Designing a minibinder against the PTS system IIA component, L-Asc family, from Clostridium

The target is the PTS system IIA component, L-Asc family, from Clostridium; the sequence shown may be one domain of it.

Target sequence: MIEKIINKDVVEVNVEVENWEGAVKAAGDILVKNNKVKETYIEAMIDTVKAIGPYIVMAPGIAMPHARPECGVIDGGISIITLKEPVNFGNKEFDPVKLIFALCAKESESHIELLKDLSVILDDDKVIEKCSNIKTKDELIEILLESYKNNK

Starting design, a minibinder of 66 residues: MNLEEYYKLPKEKLEKVYEEIKELGDPELIKKFEKALKSPGKKIVFFIGFFIFPNPTEFVIKFLRN

A model of the two together, with the target as the first chain:
Amino acid sequence: MIEKIINKDVVEVNVEVENWEGAVKAAGDILVKNNKVKETYIEAMIDTVKAIGPYIVMAPGIAMPHARPECGVIDGGISIITLKEPVNFGNKEFDPVKLIFALCAKESESHIELLKDLSVILDDDKVIEKCSNIKTKDELIEILLESYKNNK
Amino acid sequence: MNLEEYYKLPKEKLEKVYEEIKELGDPELIKKFEKALKSPGKKIVFFIGFFIFPNPTEFVIKFLRN
């Protein structure tokens, strides 16, 4: 299950962006390319960050952009990026952000399983540290899959 | 709405979910929820699910029983 969710098609590493809007767009573009969302979902994620700001940054260095399912979700999915330079989303406690998990889901059992699997990785309080010096997609994938195995 | 009120909203929903789960009277479900509250990763996912899904308690129950 987890290996079907986390693969080369959903990750990018050392992405260059100017600000948090660019970061959300970069992660959202992966979801669009993978036919998980329509392009309108990217705008909805940006609007959600503007509306709920600090809540989108949910752990030190980790932002989790998402929007409501009616805003263009085609299927459940995830994209995962690391930023070349961290950016601020506006959370005084957890900024700056280097790791982004963008999410799309509808109310279904398979999408709840996606969230369950993700929760295992998010319990690894060292995932940011492990991602600090990676250079390739394969390195990021290996870190995340090993985190899942060690914390399931 | 100010920033302090914004931070309270997920906690208030989590407390309401706990009360509703206790009213169901299923000891195994209560234990699973209480264990989940000790998991930062599960709490993060709960907060996302509260935003995405219309019924927070039904979402949490499905999450815990899978």

Every structure and every verdict on binding below comes from computed prediction; nothing here was measured in a laboratory.

Step 1. The first changes to the reference, which is the starting design for now, are Y6R, K8F, V45W and F51Q. Together they are predicted to weaken binding greatly, so the reference stays as it is. In the reference, Y6 on helix 1 lies against target I52 and Y55, while K8 has no steady contact. On helix 3, V45 sits against target L115 and S119, and F51 covers T48, H66, A67 and R68, with a backbone hydrogen bond to R68. The variant has no reliable predicted placement, so its new contacts can't be read. A likely factor is the swap of aromatic F51 for polar Q, which gives up hydrophobic surface, but the four changes can't be separated.

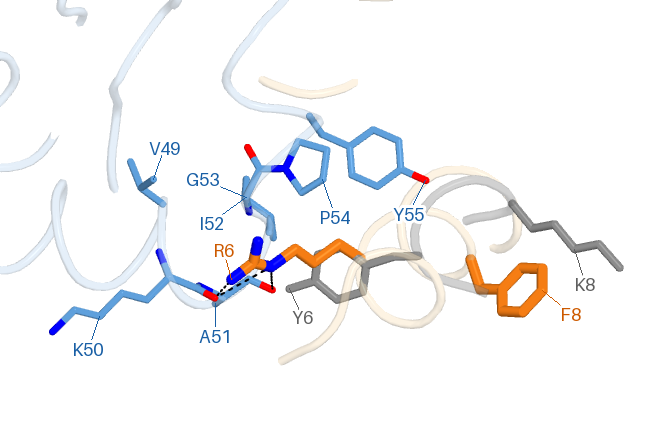
Y6R and K8F beside target residues V49 to Y55, with the old side chains in gray, the new ones in orange and the target in blue. Dashes in these pictures mark polar contacts in a single prediction; the text goes by what most predictions agree on, which may be fewer bonds.

Step 2. Next come K8R, L9A, G41N and I44R, and the variant ranks lower than the reference, which is kept. Positions 8 and 9 on helix 1 have no steady contact before or after. At the start of helix 3, G41 gives a backbone hydrogen bond to target D123; N41 instead uses its side chain to bond the backbone of L122 and also bonds D123. I44 rests on target M58 and L122, whereas R44 keeps M58, loses L122 and reaches F94. Nearby, binder S39 loses its hydrogen bond to D123. The extra bonding of N41 doesn't make up the difference, perhaps because R44 places a charge where a greasy side chain had been.

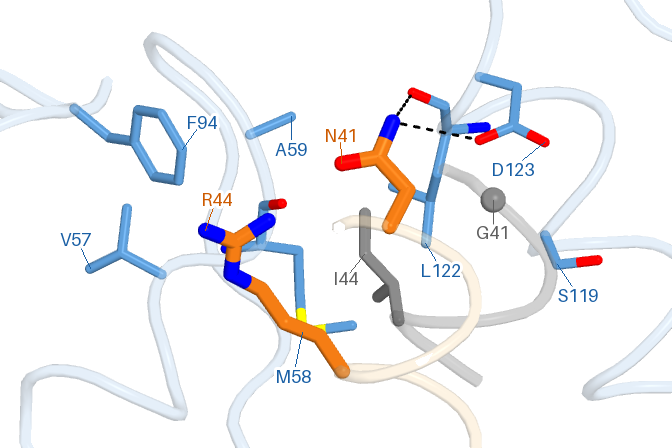
I44R and G41N beside target residues M58, F94, L122 and D123.

Step 3. The changes Y6G, L9M, F53M and F63S are predicted to destabilize the complex severely, and the reference is unchanged. F53, in the loop after helix 3, touches target K106, E107 and L115; M53 has only marginal contact with E107, S108 and H111. On helix 4, F63 lies against target I112 and K116 and gives a backbone hydrogen bond to K116, while S63 only grazes both residues. G6 likewise keeps only a trace of Y6's contact with I52 and Y55, and M9 adds just a light touch on I52. The simplest inference is a broad loss of hydrophobic contact, since three aromatic side chains vanish at once. Which loss matters most is unknown.

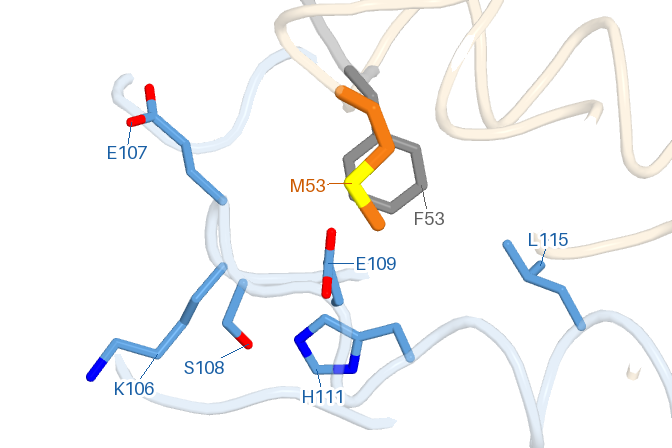
F53M beside target residues K106, E107, S108, H111 and L115.

Step 4. With S39K and V45N, predicted affinity falls steeply and the reference stands. S39, in the loop before helix 3, has a hydrogen bond to target D123; K39 lies against that same acidic residue. V45 touches target L115 and S119, while N45 touches only L115 and uses its side chain to bond that residue's backbone. Binder K42 gains a backbone hydrogen bond to D123, but I44 loses L122, I48 loses M58 and F53 loses L115. Opposite charges at K39 and D123 should suit each other, so the likelier problem is polar N45 in a hydrophobic spot, though the pair was not split.

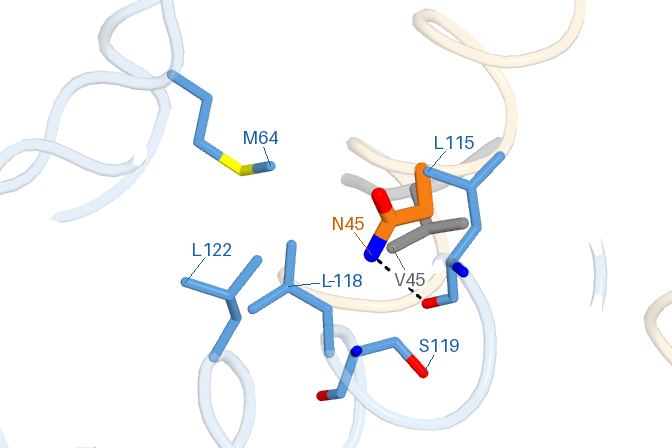
V45N beside target residues L115, L118, S119 and L122.

Step 5. Y7F, P10I, K42E and F59R leave the predicted ranking about level with the reference, and none is carried forward. Y7 on helix 1 rests on target Y55, and F7 only brushes it. Position 10 has no steady contact either way, and position 42 stays at the margin near S119 and D123. On helix 4, F59 sits against target I112 and L115; R59 leaves both, touches S110 and uses its side chain to bond that residue's backbone. Binder F53 also loses K106 and L115, while L3 gains a backbone-to-backbone hydrogen bond with I52. Gains and losses may roughly cancel, with R59's long polar side chain finding a partner of its own.

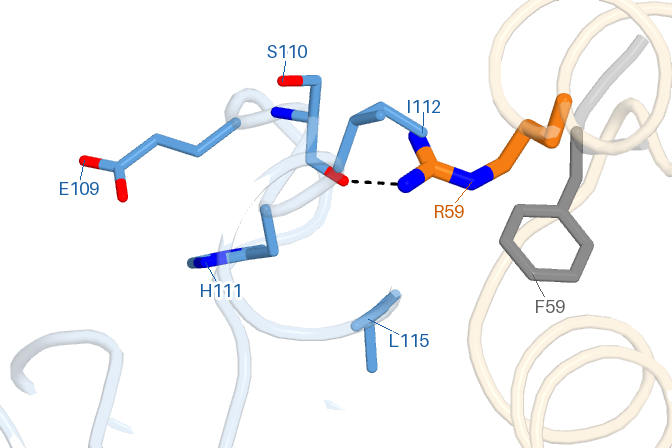
F59R beside target residues S110, I112 and L115.

Step 6. V45R and F53L are inferior by the score, and by a wide margin, so the reference remains. V45 meets target L115 and S119 from helix 3, and F53 meets K106, E107 and L115 from the loop that follows. The variant has no trustworthy predicted pose, which leaves only the old contacts to reason from. R45 would bring a positive charge to a place where a small hydrophobic side chain meets L115, a plausible source of the trouble. L53 remains hydrophobic but lacks the aromatic ring, and its share of the loss can't be told.

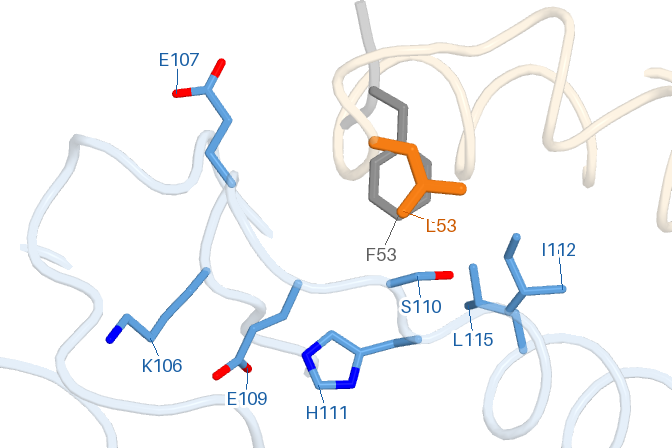
F53L beside target residues K106, E107, I112 and L115.

Step 7. The set S39A, V45F, I52M and F59L ranks far lower than the reference and is dropped. A39 cannot make the side-chain hydrogen bond that S39 makes to target D123. F45 keeps L115 but trades S119 for K116. I52, near the end of helix 3, lies against target P69 and A105; M52 keeps A105 and exchanges P69 for C104. L59 holds I112 but loses L115, and neighboring F63 loses I112. Much of the hydrophobic contact survives in altered form, so the drop may reflect the lost hydrogen bond together with a poorer fit on helix 4. No single change can be blamed.

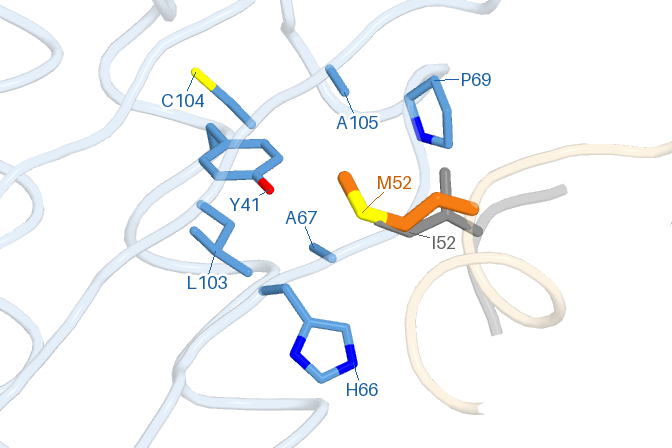
I52M beside target residues P69, C104 and A105.

Step 8. Y6P, K8E, I44V and F51N come out nearly even with the reference in predicted binding, and the reference is retained. P6 loses Y6's contact with target I52 and Y55, and position 8 stays free of steady contact. V44 still touches M58 and L122, as I44 does, which fits its similar hydrophobic character. F51's broad contact with T48, H66, A67 and R68 gives way to a single hydrogen bond from N51 to H66, and the backbone bond to R68 goes too. The contacts do not explain why so much can be lost at so little predicted cost.

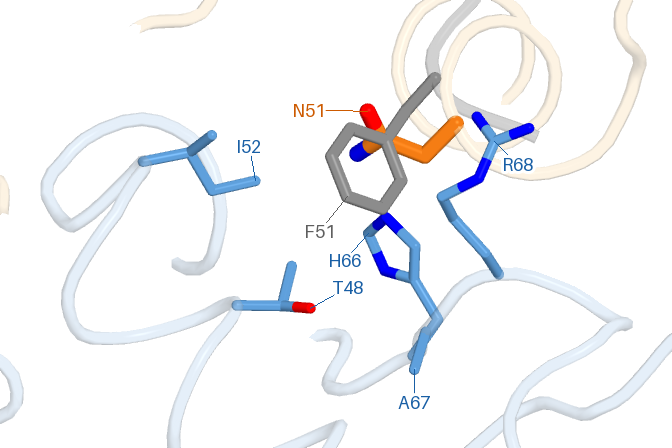
F51N beside target residues T48, H66, A67 and R68.

Step 9. L9I, P40A, I48L and F63V are predicted to weaken binding by a large amount, leaving the reference in place. Position 9 has no steady contact. A40, at the start of helix 3, gains a backbone hydrogen bond to target D123. L48 touches the same four residues as I48: M58, M64, H66 and L103. The clearest loss is on helix 4, where V63 keeps K116 but gives up I112 and the backbone hydrogen bond to K116. The smaller side chain at 63 is therefore a reasonable suspect, although L48 could also fit less well in ways a contact list doesn't show.

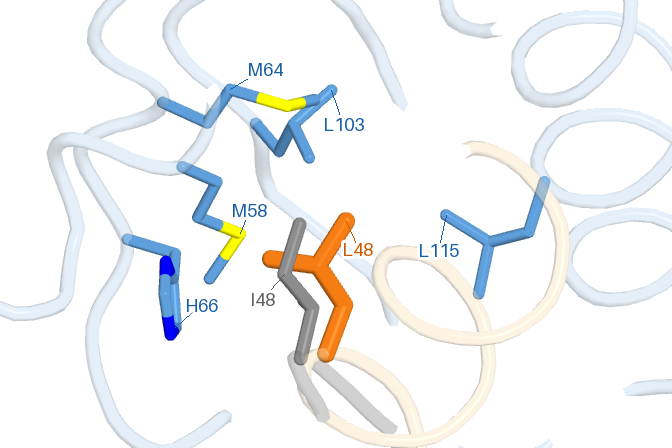
I48L beside target residues M58, M64, H66 and L103.

Step 10. Y7V, K8L, I48S and F51W send the predicted ranking far below the reference, which is kept. The model does not settle on a dependable placement, so only the old contacts can guide us. Y7 rests on target Y55, and K8 touches nothing steadily. I48 meets M58, M64, H66 and L103, and F51 meets T48, H66, A67 and R68. S48 is small and polar, so it would probably leave that largely hydrophobic group poorly covered. W51 keeps an aromatic ring but is bulkier than F, and its effect remains mixed with the rest.

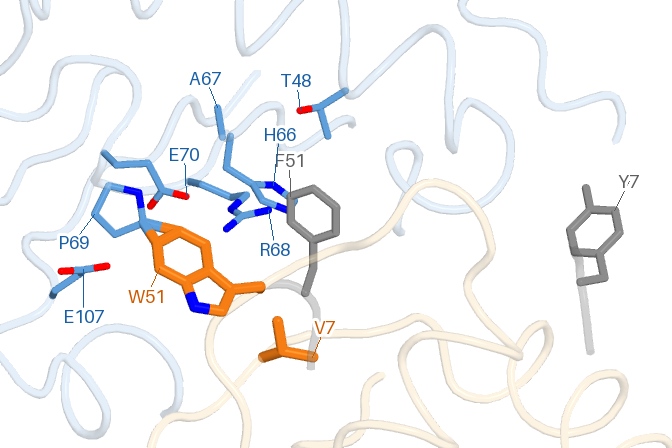
F51W and Y7V beside target residues T48, H66, A67 and R68.

Step 11. N2T, K42Q, V45I and I52M together are superior by the score, and the variant becomes the new reference. Position 2 has no steady contact, and position 42 only skims target S119 and D123 before and after. I45 keeps V45's contacts with L115 and S119 and adds L118 and L122. M52 gives up P69, keeps A105 and gains H66 and C104. Binder F53 now also reaches P69 and A105, while F51 trades R68 for Y55 and K62 loses I112. The likely gain is greater hydrophobic contact from the larger I45 and the long M52, but credit belongs to the set of four.

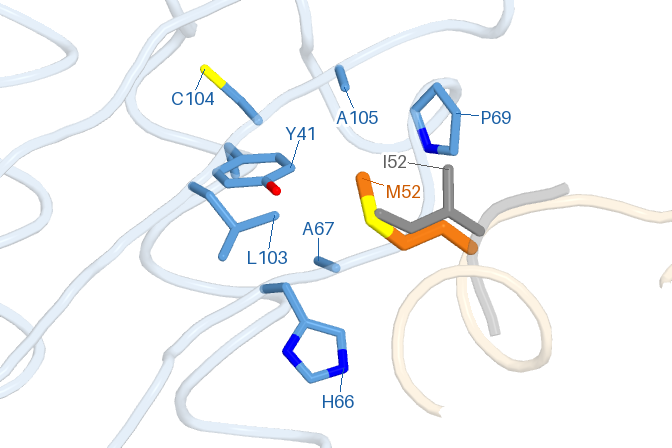
I52M beside target residues H66, P69, C104 and A105.

Step 12. I48V and P54S, made on the new reference, leave predicted affinity essentially unchanged, and the reference is not replaced. V48 is slightly smaller than I48; it keeps target M58 and H66 but loses M64 and L103. In the loop after helix 3, P54 has only slight contact with E107, whereas S54 forms two hydrogen bonds to it, one of them through its backbone. I44 picks up M64, and M52 gains a backbone hydrogen bond to R68, while F53 trades P69 and K106 for S110. Lost hydrophobic contact may be balanced by new hydrogen bonds.

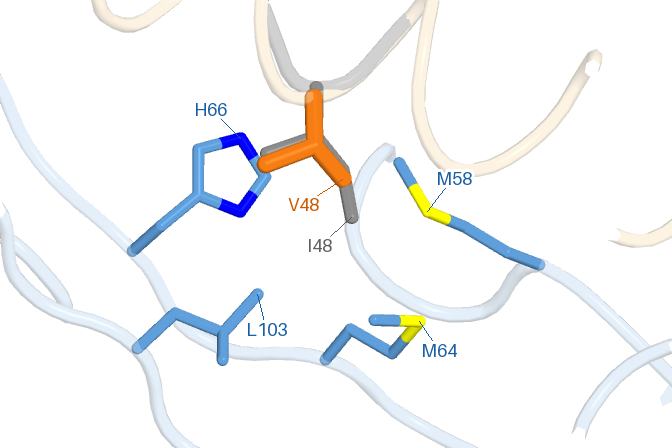
I48V beside target residues M58, M64, H66 and L103.

Step 13. Changing F47I and L64S is predicted to destabilize the complex strongly, so the reference holds. F47 on helix 3 lightly touches target M58; I47 moves to Y55, with contact and a backbone hydrogen bond. On helix 4, position 64 grazes K116 before and after. Elsewhere, F51 loses Y55, and N66 loses I112 and its side-chain hydrogen bond to the backbone of E109. These shifts look modest beside so large a fall, and the contacts do not fully account for it.

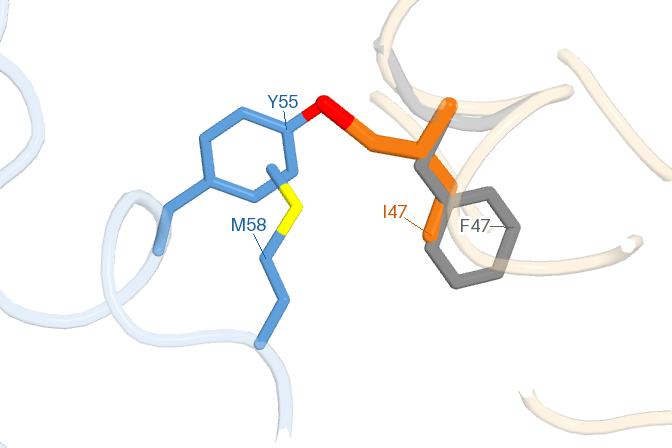
F47I beside target residues Y55 and M58.

Step 14. Q42E, K43Q, I45M and M52I rank lower than the reference and are set aside. E42 forms a salt bridge with target K116, a natural pairing of opposite charges, and position 43 has no steady contact. M45 holds all of I45's contacts, with L115, L118, S119 and L122, and adds M64. I52 recovers P69 and keeps A105 but loses H66 and C104, while F53 loses P69 and A105. Y7 loses a hydrogen bond to N91. Losing the long M52 side chain may contribute, since hydrophobic contact shrinks around it, but the new salt bridge evidently doesn't compensate.

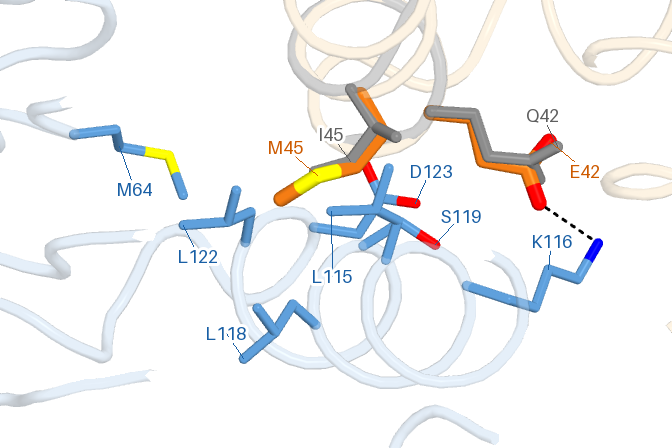
I45M and Q42E beside target residues M64, L115, K116 and L118.

Step 15. With G41E, I44L, F51H and F53A, the variant falls far behind the reference in predicted binding, and nothing carries over. No confident arrangement emerges, so the new contacts are unknown. G41 has a backbone hydrogen bond to target D123, I44 touches M58 and L122, F51 covers T48, Y55, H66 and A67, and F53 covers P69, A105, K106 and E107. E41 would bring a negative charge near acidic D123, and like charges repel. A53 also removes a whole aromatic ring, so more than one change could be responsible.

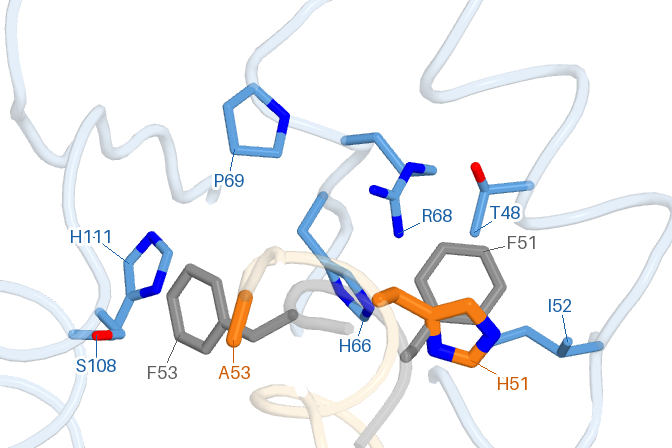
F51H and F53A beside target residues T48, H66, P69 and H111.

Step 16. I48Y and F63M are predicted to weaken binding severely, and the reference survives unchanged. Y48 keeps target M64, H66 and L103, loses M58 and reaches L115. M63 keeps I112 and K116 and adds L115, but the backbone hydrogen bond to K116 disappears. Around them, Y7 loses its hydrogen bond to N91, F51 swaps Y55 for R68, and M52 swaps C104 for P69. The bulkier Y48 may disturb its neighbors, though the M63 change is an equally open possibility.

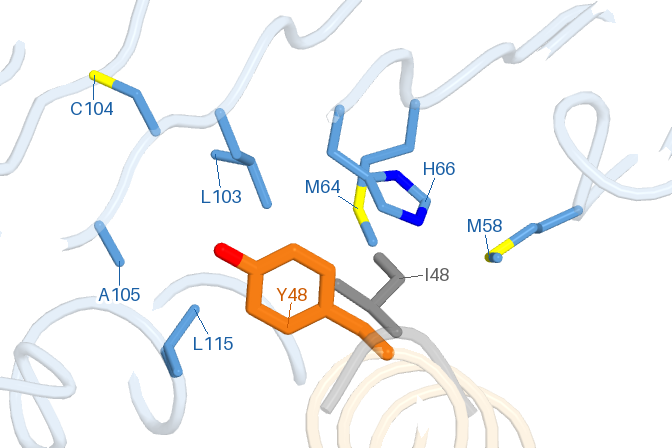
I48Y beside target residues M58, M64, H66, L103 and L115.

Step 17. Q42F, M52R, F53L and F63E prove much inferior by the score, and the reference is kept. Again, the prediction gives no pose worth reading. In the reference, Q42 lies at the margin, M52 rests on target H66, C104 and A105, F53 on P69, A105, K106 and E107, and F63 on I112 and K116. R52 and E63 would put charges where hydrophobic side chains sit now, probably at a cost. E63 would be near basic K116, but that possible attraction doesn't save the combination.

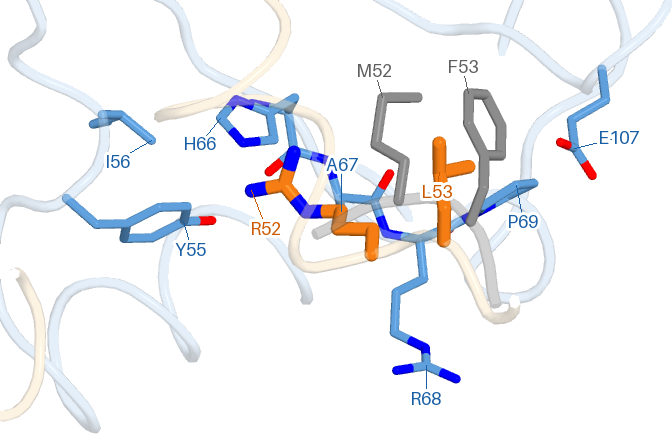
M52R and F53L laid onto the earlier design's pose, beside target residues H66, R68, P69 and E107.

Step 18. P10Q and N66Q are predicted to strengthen binding, and the variant becomes the reference. Position 10 on helix 1 has no steady contact before or after. At the end of the chain, N66 uses its side chain to bond the backbone of target E109, touches I112 and E113, and gives a backbone hydrogen bond to K116. Q66 keeps all of this and adds side-chain contact with K116. F51 also regains R68, and K62 regains I112. The longer Q66 offers a plausible reason, but P10Q was never tested apart from it.

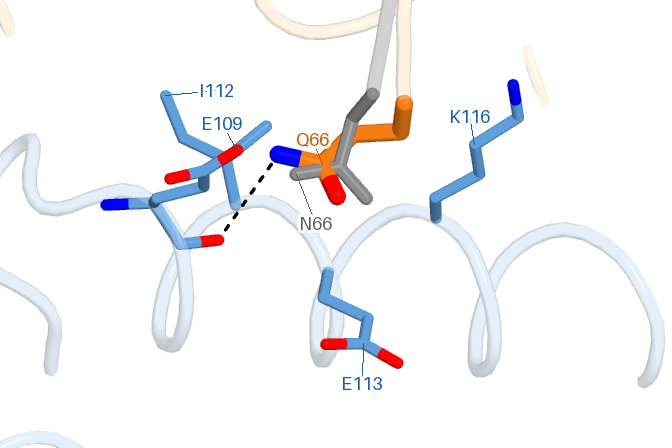
N66Q beside target residues E109, I112, E113 and K116.

This last variant is the best design overall, and its predicted binding ranks far above that of the starting design. It carries N2T, P10Q, K42Q, V45I, I52M and N66Q.

Final design: MTLEEYYKLQKEKLEKVYEEIKELGDPELIKKFEKALKSPGQKIIFFIGFFMFPNPTEFVIKFLRQ

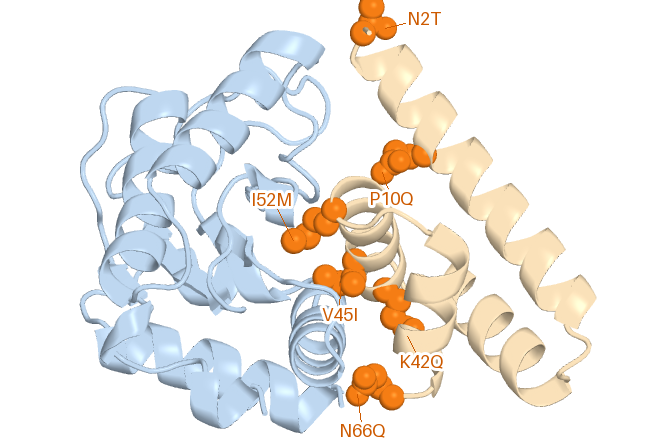
The whole final complex, with the target in pale blue, the binder in pale orange and the side chains that differ from the start as orange spheres.

What this target wants from a binder, as far as the predictions go, is a hydrophobic face on helix 3, extended by aromatic residues and finished with hydrogen bonds at the edges. Every step combined changes, so these lessons describe patterns rather than proven effects of single residues.

At the center, position 45 favors a medium-sized, branched hydrophobic side chain against target L115, S119 and L122: I45 sits in the best design, while sets with N, R, F, W or M there all rank lower. Position 48 favors I against M58, M64, H66 and L103; V comes out level in its set, and sets with L, S or Y fare much worse. Position 44 suits I or V near M58 and L122. Position 52 seems to favor M near H66, C104 and A105, but M52 also appears in a failed set, so its benefit depends on company or remains unproven.

F53 and F63 are the aromatic positions to keep, because every set that replaces either one falls far behind. F51 is less certain: Q, W and H appear in poor sets, yet N51 comes out level. F59 is similarly unsettled, with R tolerated in one set and L present in a poor one.

At the edges, the predictions favor S39 and G41 near target D123, and Q66 reaching E109 and K116. Charged side chains in the hydrophobic center are best avoided, as is a negative charge beside D123. An added hydrogen bond or salt bridge should not be expected to repay lost hydrophobic fit.